A charged protein surface is comfortable in water, so a binder that covers it must replace the interactions that water provides. The site considered here, on a DUF3006 domain-containing protein from Tissierellia, poses this problem in a mixed setting: a loop carrying prolines and acidic residues lies among isoleucines and a helix with both charged and nonpolar side chains.

Target sequence: MKGVVDRIEGEYVVLEVEDKILNFKINLFPPDIEEGDVVEEKNGQFFILKEETYIRKESIEKMFRDLLE

The binder is an antibody Fv, with these starting sequences: VH: QVQLQQSAAELARPGASVKMSCKASGYTFTDYRTHWIKQRPGQGLEWIGYIYLSYDEIEYNQKFRDKTTLTADKSSSTAYMQLSSLTSEDSAVYYCARRLRGSTTLAYWGQGTLVTVSA VL: QAVVTQESALTTSPGETVTLTCRSSTGAVTRGLSANWVQEKPDHLFTGLIGGRGNRVPGVPARFSGSLIGDKAALTITGAQTEDEAIYFCALYRFYFYVFGGGTKLTVL

Folding the sequences together gives this model.
Amino acid sequence: MKGVVDRIEGEYVVLEVEDKILNFKINLFPPDIEEGDVVEEKNGQFFILKEETYIRKESIEKMFRDLLE
Amino acid sequence: QVQLQQSAAELARPGASVKMSCKASGYTFTDYRTHWIKQRPGQGLEWIGYIYLSYDEIEYNQKFRDKTTLTADKSSSTAYMQLSSLTSEDSAVYYCARRLRGSTTLAYWGQGTLVTVSA
Amino acid sequence: QAVVTQESALTTSPGETVTLTCRSSTGAVTRGLSANWVQEKPDHLFTGLIGGRGNRVPGVPARFSGSLIGDKAALTITGAQTEDEAIYFCALYRFYFYVFGGGTKLTVL
Repeated sequence: MKGVVDRIEGEYVVLEVEDKILNFKINLFPPDIEEGDVVEEKNGQFFILKEETYIRKESIEKMFRDLLE
Repeated sequence: QVQLQQSAAELARPGASVKMSCKASGYTFTDYRTHWIKQRPGQGLEWIGYIYLSYDEIEYNQKFRDKTTLTADKSSSTAYMQLSSLTSEDSAVYYCARRLRGSTTLAYWGQGTLVTVSA
Repeated sequence: QAVVTQESALTTSPGETVTLTCRSSTGAVTRGLSANWVQEKPDHLFTGLIGGRGNRVPGVPARFSGSLIGDKAALTITGAQTEDEAIYFCALYRFYFYVFGGGTKLTVL
């Protein structure tokens, strides 16, 4: 399962997977997890996909610049 | 207790390099990004970058990419920042910091390392 | 280039409510632009106070609260105390990147 961290609410990570919103306990994620991280589930544990996160971060940063112009 | 202990003040000449340290305790060092921040006298704060060992990730503010080198040692739970080709504009206090779990807030800061560059 | 603007100085008295603001040159401060608050006390003592969703760092007194007011972020101290005399920095977070304001020097007389 692959998804994007939408937000963090207390003890839960809100994950967007395709067109669904799923909640998972925060202890299933790396401790320094943040909004916008792309993650993949392996054996009940989530891992940050650093290259995909980086690509997504660059795309969104460009979108924010364009929006604010 | 989360603690970040930084190395002592540095006095250096223009053109030299200095390397400072940030020793983490009270948490698993490799699990969190270690951020670095610069404060010049009378100036605000500038974010320099971070190192994140669990993912072998280093990110720099573009302004500091040619000035700074971030490294770390897992076995001693210590992050390092080296400043190269020093000028008077590098005279500042430099901090390491860590975020609060599940937040963007830089909650925990080291005490700072003063770097003074003088001829 | 993004510039984060704060009041340079504010003066208040013990027991008073004071609000510090934080504005971005690139647009309104919203939930998507996480505003964070950091306190500097004498001898370069920095601590985080408030996160982008208004959550206080553990140990931060309840008199500190974060909010959005119009197009700005705000830090409110309800019932200021003399030990709250400090410099307060706003930091806007955008995916791995922090932009700090110039800081507000709060004097409590």

Numbering runs sequentially along each chain, and antibody residues are labelled heavy or light. All structures and effects on binding described here come from computational prediction, not from laboratory measurement.

In the starting model, the heavy-chain loops meet target Pro31, Asp32, Glu34, Ile48 and Lys50. The light chain reaches target Arg7, Glu34, Glu35, Asp37 and the stretch from Thr53 to Phe64. Each step modifies the reference, meaning the best design so far, and is compared with it.

## Step 1: heavy D31F and light R94Y

Predicted affinity after heavy D31F and light R94Y stands far below that of the reference. Heavy Asp31 originally rests against target Pro31, while light Arg94 has no lasting target contact. Both substitutions exchange a charge for a bulky ring, and the variant cannot be placed reliably on the target. Neither can be blamed individually, and both are dropped.

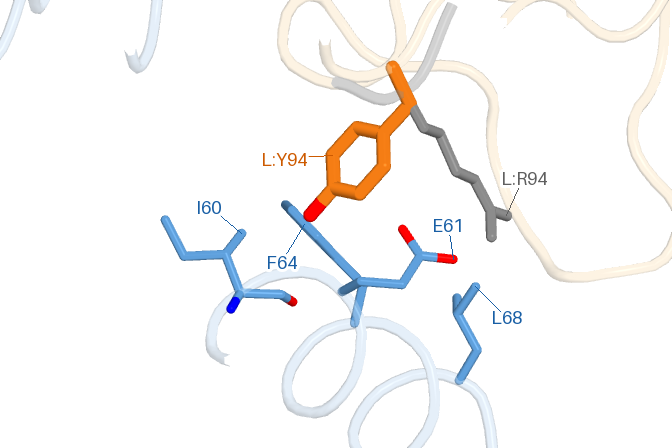
Light R94Y, overlaid on the earlier pose near target Ile60, Glu61, Phe64 and Leu68, with the old side chain gray, the new one orange and target residues blue. Here and below, any dashes link polar atoms that lie close in one sampled model; only those that persist from model to model count as bonds in the text.

## Step 2: heavy Y32L and R99V

The heavy Y32L and R99V variant shows greatly reduced predicted binding. In the reference, heavy Tyr32 lies against target Pro31 and Asp32, and heavy Arg99 forms salt bridges with target Asp32 and Glu34. Leucine and valine cannot pair with these acids, which may explain why no dependable pose emerges, although their effects are not separated. The reference stays.

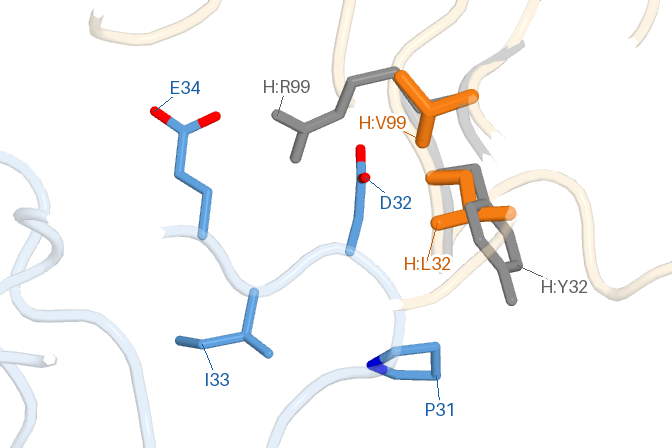
Heavy Y32L and R99V, overlaid on the earlier pose beside target Pro31, Asp32, Ile33 and Glu34.

## Step 3: light Y96F

Light Y96F pushes predicted binding sharply downward. Light Tyr96 touches target Glu34, Thr53 and Lys57 and hydrogen-bonds to target Asp37. Phenylalanine lacks only the hydroxyl, yet the pose becomes uncertain. A reasonable inference is that these charged surroundings suit a side chain with a polar tip. The substitution is discarded.

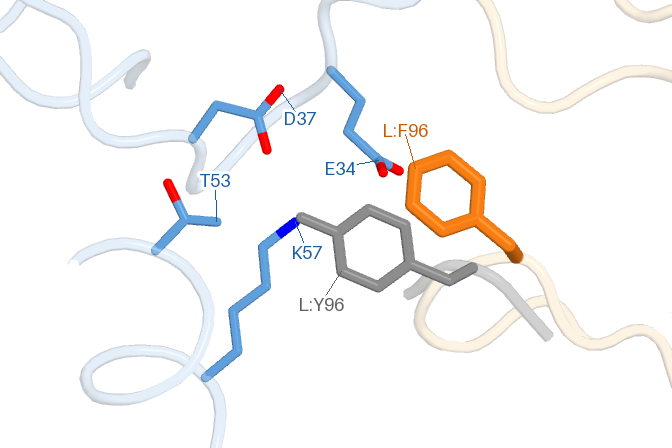
Light Y96F with target Glu34, Asp37, Thr53 and Lys57.

## Step 4: light R53V

After light R53V, computed affinity is essentially unchanged. Light Arg53 contacts target Arg7 and forms a salt bridge with target Glu35. Valine keeps neither interaction, while heavy Glu57 gains contact with target Lys50. The bridge may be worth little overall, as often happens when pairing two charges barely repays the cost of removing their water. The reference keeps its arginine.

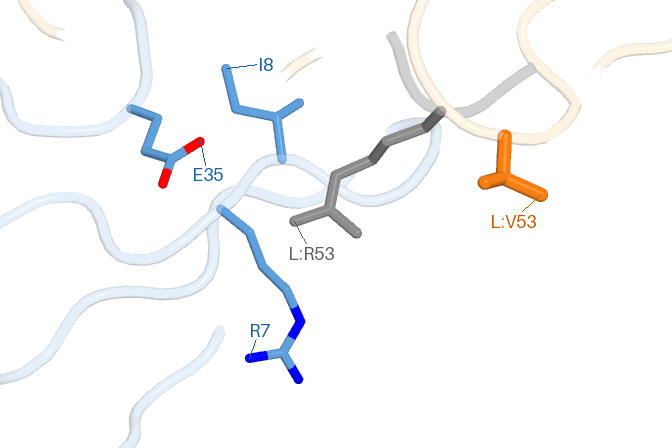
Light R53V with target Arg7, Ile8 and Glu35.

## Step 5: heavy R101G and G102S

For heavy R101G with G102S, modelled binding is much lower. Beforehand, heavy Arg101 leans on target Pro31, and heavy Gly102 just grazes target Ile8, Ile26, Pro31 and Ile33. The variant has no trustworthy pose to inspect. Removing the arginine could loosen the loop, or serine's hydroxyl could sit poorly among nonpolar neighbours. Neither substitution is kept.

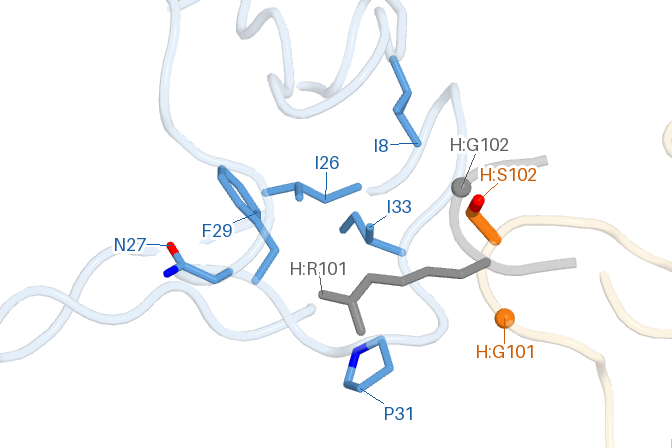
Heavy R101G and G102S with target Ile8, Ile26, Pro31 and Ile33.

## Step 6: light G27S

Expected affinity after light G27S stands about level with that of the reference. Neither glycine nor serine makes a persistent target contact from this position in the first light-chain loop. The small added side chain appears to be tolerated without contributing anything, and it is not carried forward.

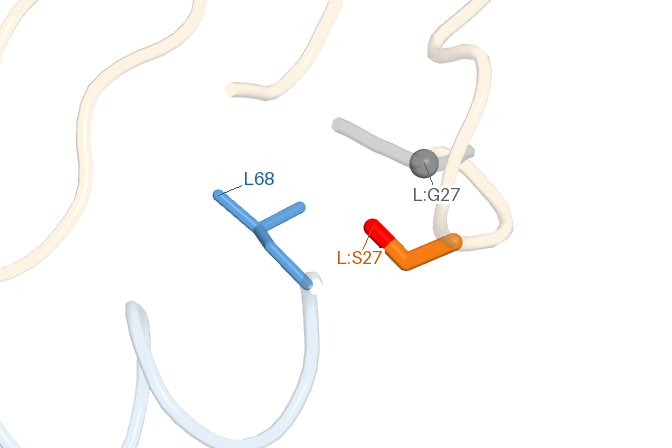
Light G27S with target Leu68.

## Step 7: heavy Y52Q

The heavy Y52Q variant shows much weaker predicted binding. Heavy Tyr52 sits against target Asp32 and Ile48, spanning the acidic loop and a strand. With glutamine, the complex is no longer modelled with confidence. A flexible amide probably cannot supply the broad, rigid surface of the ring, and tyrosine stays.

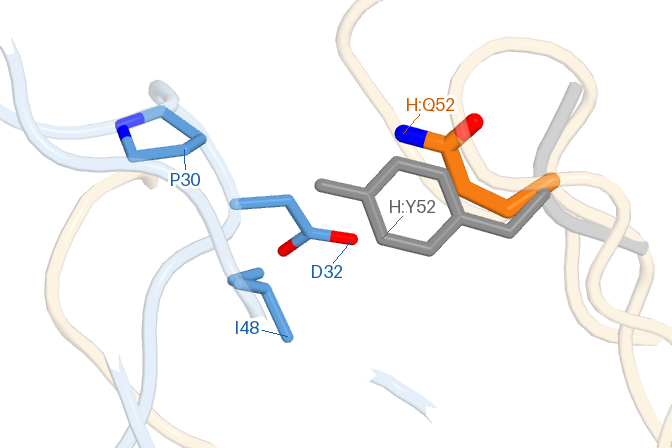
Heavy Y52Q, overlaid on the earlier pose near target Pro30, Asp32 and Ile48.

## Step 8: heavy Y52L

Heavy Y52L drives computed binding far downward. Leucine could in principle suit target Ile48, but no reliable arrangement replaces the tyrosine's contacts with that residue and target Asp32. Since a polar and a nonpolar replacement both fare badly, the position seems to need something more specific, perhaps tyrosine's flat shape or its reach. The reference is unchanged.

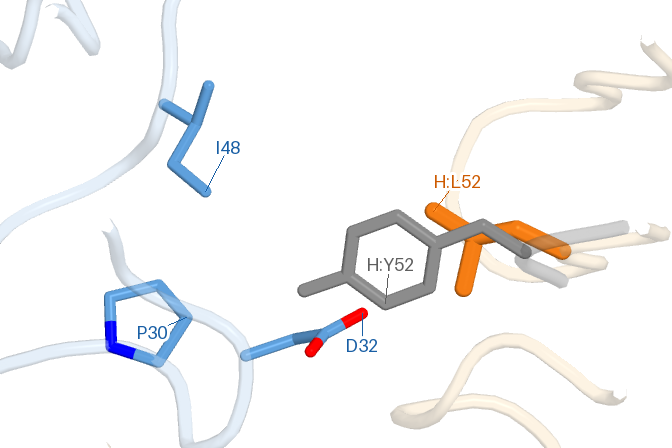
Heavy Y52L with target Pro30, Asp32 and Ile48.

## Step 9: heavy R33G and light Y96F

After heavy R33G and light Y96F, predicted affinity is severely reduced. Heavy Arg33 normally holds target Asp32 through a salt bridge and hydrogen bonds. Glycine removes that side chain, and the variant's placement is uncertain. Because light Y96F is already very damaging alone, this step says little about the arginine itself. Both are rejected.

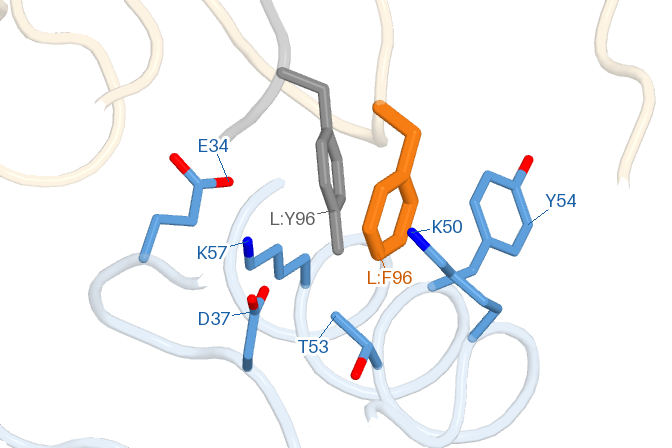
Light Y96F with target Glu34, Asp37, Lys50, Thr53, Tyr54 and Lys57.

## Step 10: heavy E57D and light Y96R

For heavy E57D with light Y96R, predicted binding is far higher. Heavy Glu57 has no stable contact in the reference, whereas the shorter aspartate settles against target Lys50. Light Arg96 gives up the tyrosine's contacts with target Glu34, Thr53 and Asp37, stays against target Lys57, and forms a salt bridge with target Glu58.

The interface also adjusts elsewhere. The backbone of heavy Asp56 gains a hydrogen bond to target Lys50, and heavy Gly102 bonds backbone to backbone with target Pro31. Heavy Tyr52 loses its packing against target Asp32, as does heavy Arg99 against target Glu34, though its salt bridges remain.

Better charge matching is a plausible cause, but neither substitution can take sole credit. Read alongside step 3, the result suggests that light position 96 can do without the bond to target Asp37 when other polar interactions are available. This variant becomes the reference.

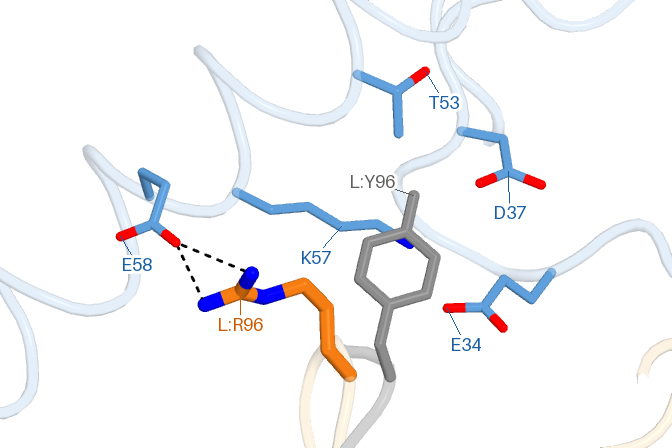
Light Y96R with target Glu34, Asp37, Thr53, Lys57 and Glu58.

## Step 11: heavy R99N

Modelled affinity after heavy R99N falls far below that of the reference. Heavy Arg99 pairs with target Asp32 and Glu34 and hydrogen-bonds to the backbone of the former. Asparagine is polar but short and neutral, and it yields no convincing pose. This isolated substitution suggests that the acidic loop needs reach and positive charge here. Arginine is retained.

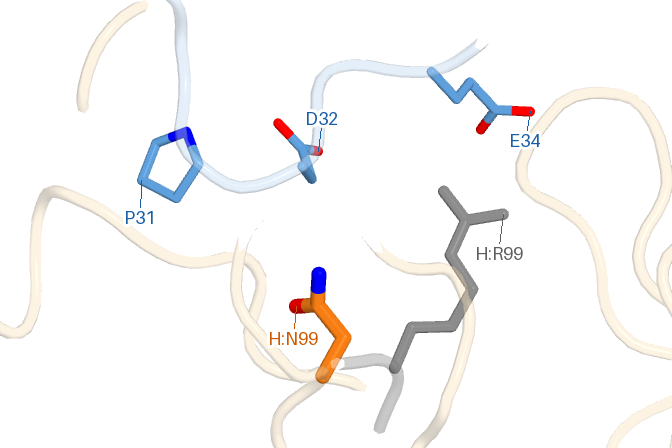
Heavy R99N with target Pro31, Asp32 and Glu34.

## Step 12: light F95W

The light F95W variant shows roughly unchanged predicted binding. Light Phe95 lies on target Ile60 and Phe64, while the larger tryptophan instead meets target Tyr54, Lys57, Glu58 and Glu61. It appears to trade a hydrophobic patch for a more polar stretch of the helix, so touching more residues brings no clear benefit. Phenylalanine stays.

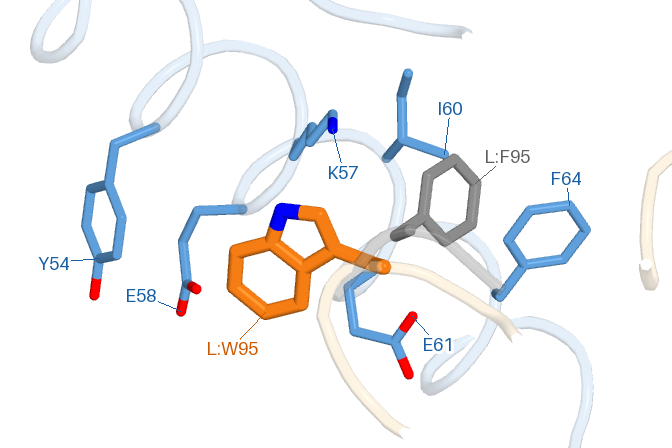
Light F95W with target Tyr54, Lys57, Glu58, Ile60, Glu61 and Phe64.

## Step 13: heavy Y55W

Heavy Y55W pushes expected binding downward. In the reference, heavy Tyr55 contacts target Pro30 and Ile48 and hydrogen-bonds to the latter's backbone. Tryptophan still touches target Ile48, adds target Lys50 and Tyr54, and bonds to that lysine through its own backbone. However, the hydrogen bond to target Ile48 disappears, along with the one from heavy Asp56 to target Lys50. Extra bulk apparently does not repay these losses, and the substitution is dropped.

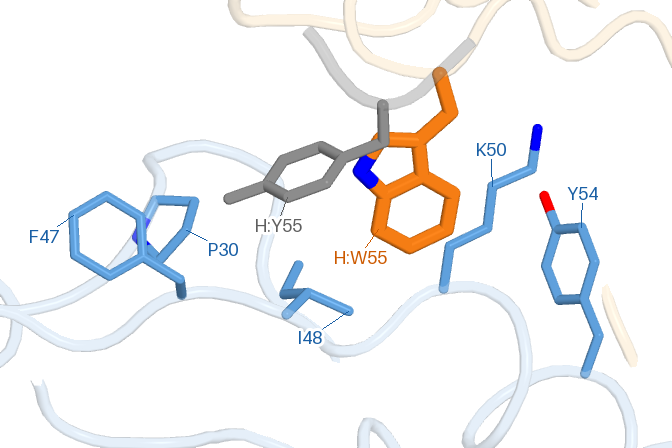
Heavy Y55W with target Pro30, Phe47, Ile48, Lys50 and Tyr54.

## Step 14: heavy R33Y

After heavy R33Y, computed affinity is greatly reduced. In the current reference, heavy Arg33 forms salt bridges with target Asp32 and Glu34, besides hydrogen-bonding to that aspartate. Tyrosine can donate a hydrogen bond but offers no positive charge, and the pose becomes unreliable. Lost charge pairing is the likely cause, and the arginine remains.

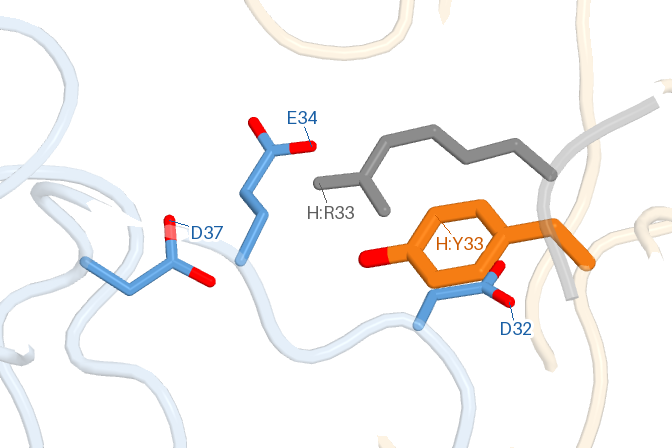
Heavy R33Y with target Asp32, Glu34 and Asp37.

## Step 15: heavy R33A and light F95Y

For heavy R33A with light F95Y, predicted binding is much lower. Alanine cannot reproduce the arginine's bridges to target Asp32 and Glu34, while tyrosine adds a hydroxyl to a ring that rests on target Ile60 and Phe64. No secure pose results. Step 14 makes the missing arginine the stronger suspect, although light F95Y is not tested alone. Neither is adopted.

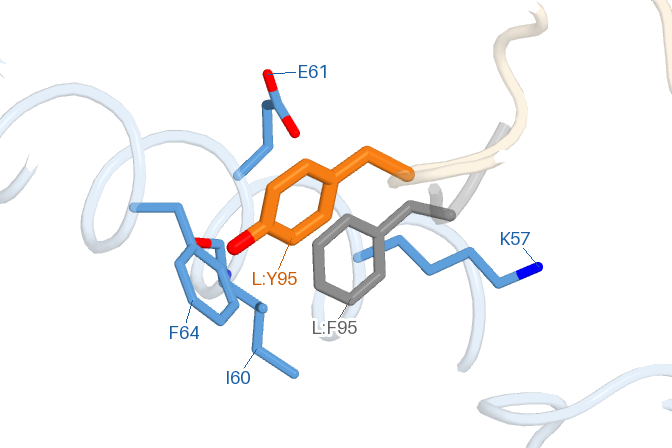
Light F95Y, overlaid on the earlier pose near target Lys57, Ile60, Glu61 and Phe64.

## Step 16: heavy G102A

Predicted affinity after heavy G102A stands above that of the reference. Alanine preserves the glycine's backbone hydrogen bond with target Pro31 and adds packing against target Ile8 and Ile26. Elsewhere, light Arg96 gains contact with target Tyr54.

The new methyl group probably fills a small hydrophobic space, and it may also restrain the loop. Serine at this position in step 5 is more polar and comes with heavy R101G in an earlier reference, so that result does not show that only glycine fits. Heavy G102A joins the reference.

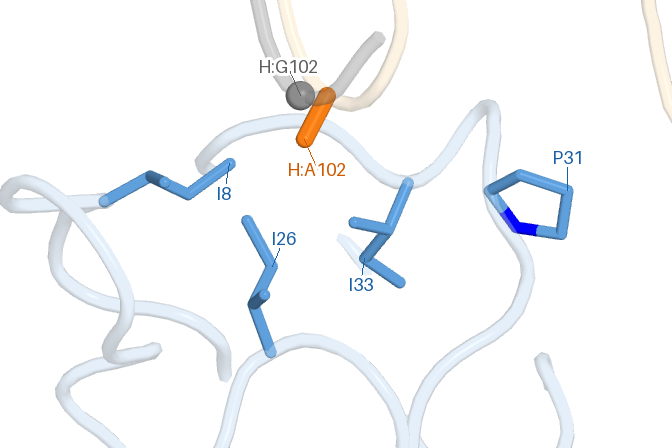
Heavy G102A with target Ile8, Ile26, Pro31 and Ile33.

## Step 17: heavy D57Y and R101F

The heavy D57Y and R101F variant shows sharply reduced binding in the model. Aromatic rings replace heavy Asp57, beside target Lys50, and heavy Arg101, against target Pro31, and the variant cannot be positioned with confidence. Lost charges or poorly fitting rings could be responsible, but the contacts do not settle which. Both substitutions are set aside.

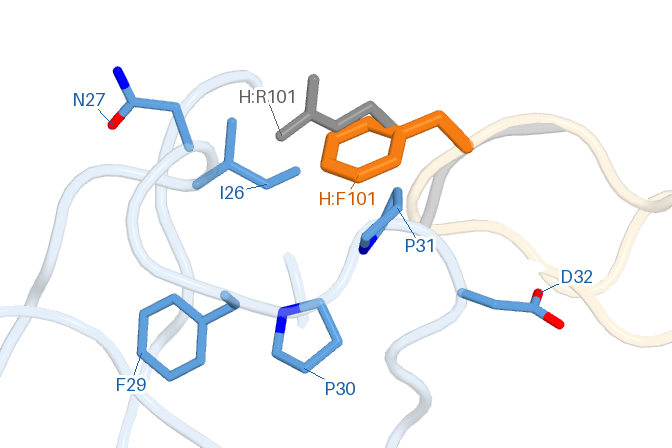
Heavy R101F, overlaid on the earlier pose near target Ile26, Asn27, Phe29, Pro30, Pro31 and Asp32.

## Step 18: heavy Y55I and S103M

Together, heavy Y55I and S103M move predicted binding downward. Isoleucine touches target Ile48 and Lys50 but loses the tyrosine's hydrogen bonds to them. Heavy Ser103 only brushes target Ile33, and methionine finds no consistent partner. Heavy Tyr52 gains packing against target Asp32 and Ile48, and heavy Arg101 bonds to the backbone of target Ile26, without making up the difference. As in step 13, the lost bond to target Ile48 may matter, though the methionine could contribute. Neither is kept.

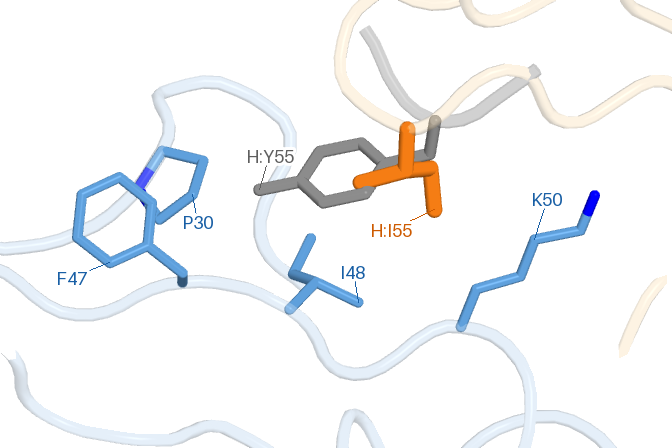
Heavy Y55I with target Pro30, Phe47, Ile48 and Lys50.

## What the target wants

The best design is the reference from step 16, which carries heavy E57D, heavy G102A and light Y96R. Its interface is modelled with confidence, and it is predicted to bind far better than the starting antibody.

Final sequences: VH: QVQLQQSAAELARPGASVKMSCKASGYTFTDYRTHWIKQRPGQGLEWIGYIYLSYDDIEYNQKFRDKTTLTADKSSSTAYMQLSSLTSEDSAVYYCARRLRASTTLAYWGQGTLVTVSA VL: QAVVTQESALTTSPGETVTLTCRSSTGAVTRGLSANWVQEKPDHLFTGLIGGRGNRVPGVPARFSGSLIGDKAALTITGAQTEDEAIYFCALYRFRFYVFGGGTKLTVL

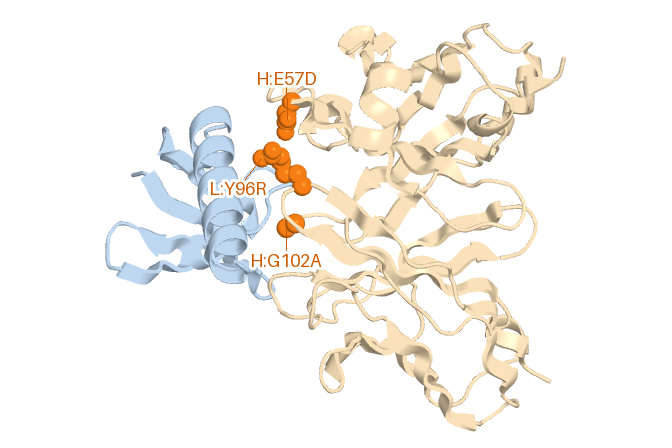
The whole final complex, with the target pale blue, the binder pale orange and the side chains that differ from the start as orange spheres.

The predictions favor long, positively charged side chains facing target Asp32 and Glu34, supplied by heavy Arg33 and Arg99. Near target Ile48 they favor tyrosine at heavy positions 52 and 55. Heavy Tyr55 combines packing with hydrogen bonding, while the case for heavy Tyr52 rests on its substitutions, since it has no steady contact in the final model. At heavy position 102, a small nonpolar side chain suits target Ile8 and Ile26.

Heavy Asp57 and light Arg96 are favored as a pair. In the final model they lie against target Lys50 and Tyr54 respectively, and the salt bridge to target Glu58 is no longer seen, so it should not be treated as a requirement. There is some latitude at light positions 27, 53 and 95, where the single substitutions tried change little.

The predictions argue against removing the arginines that pair with the acidic loop, placing a bare phenyl ring at light position 96, or trading the hydrogen bonding of heavy Tyr55 for nonpolar bulk. Heavy Asp31, Tyr32 and Arg101 around target Pro31 are also best preserved, although the evidence for them comes only from paired substitutions.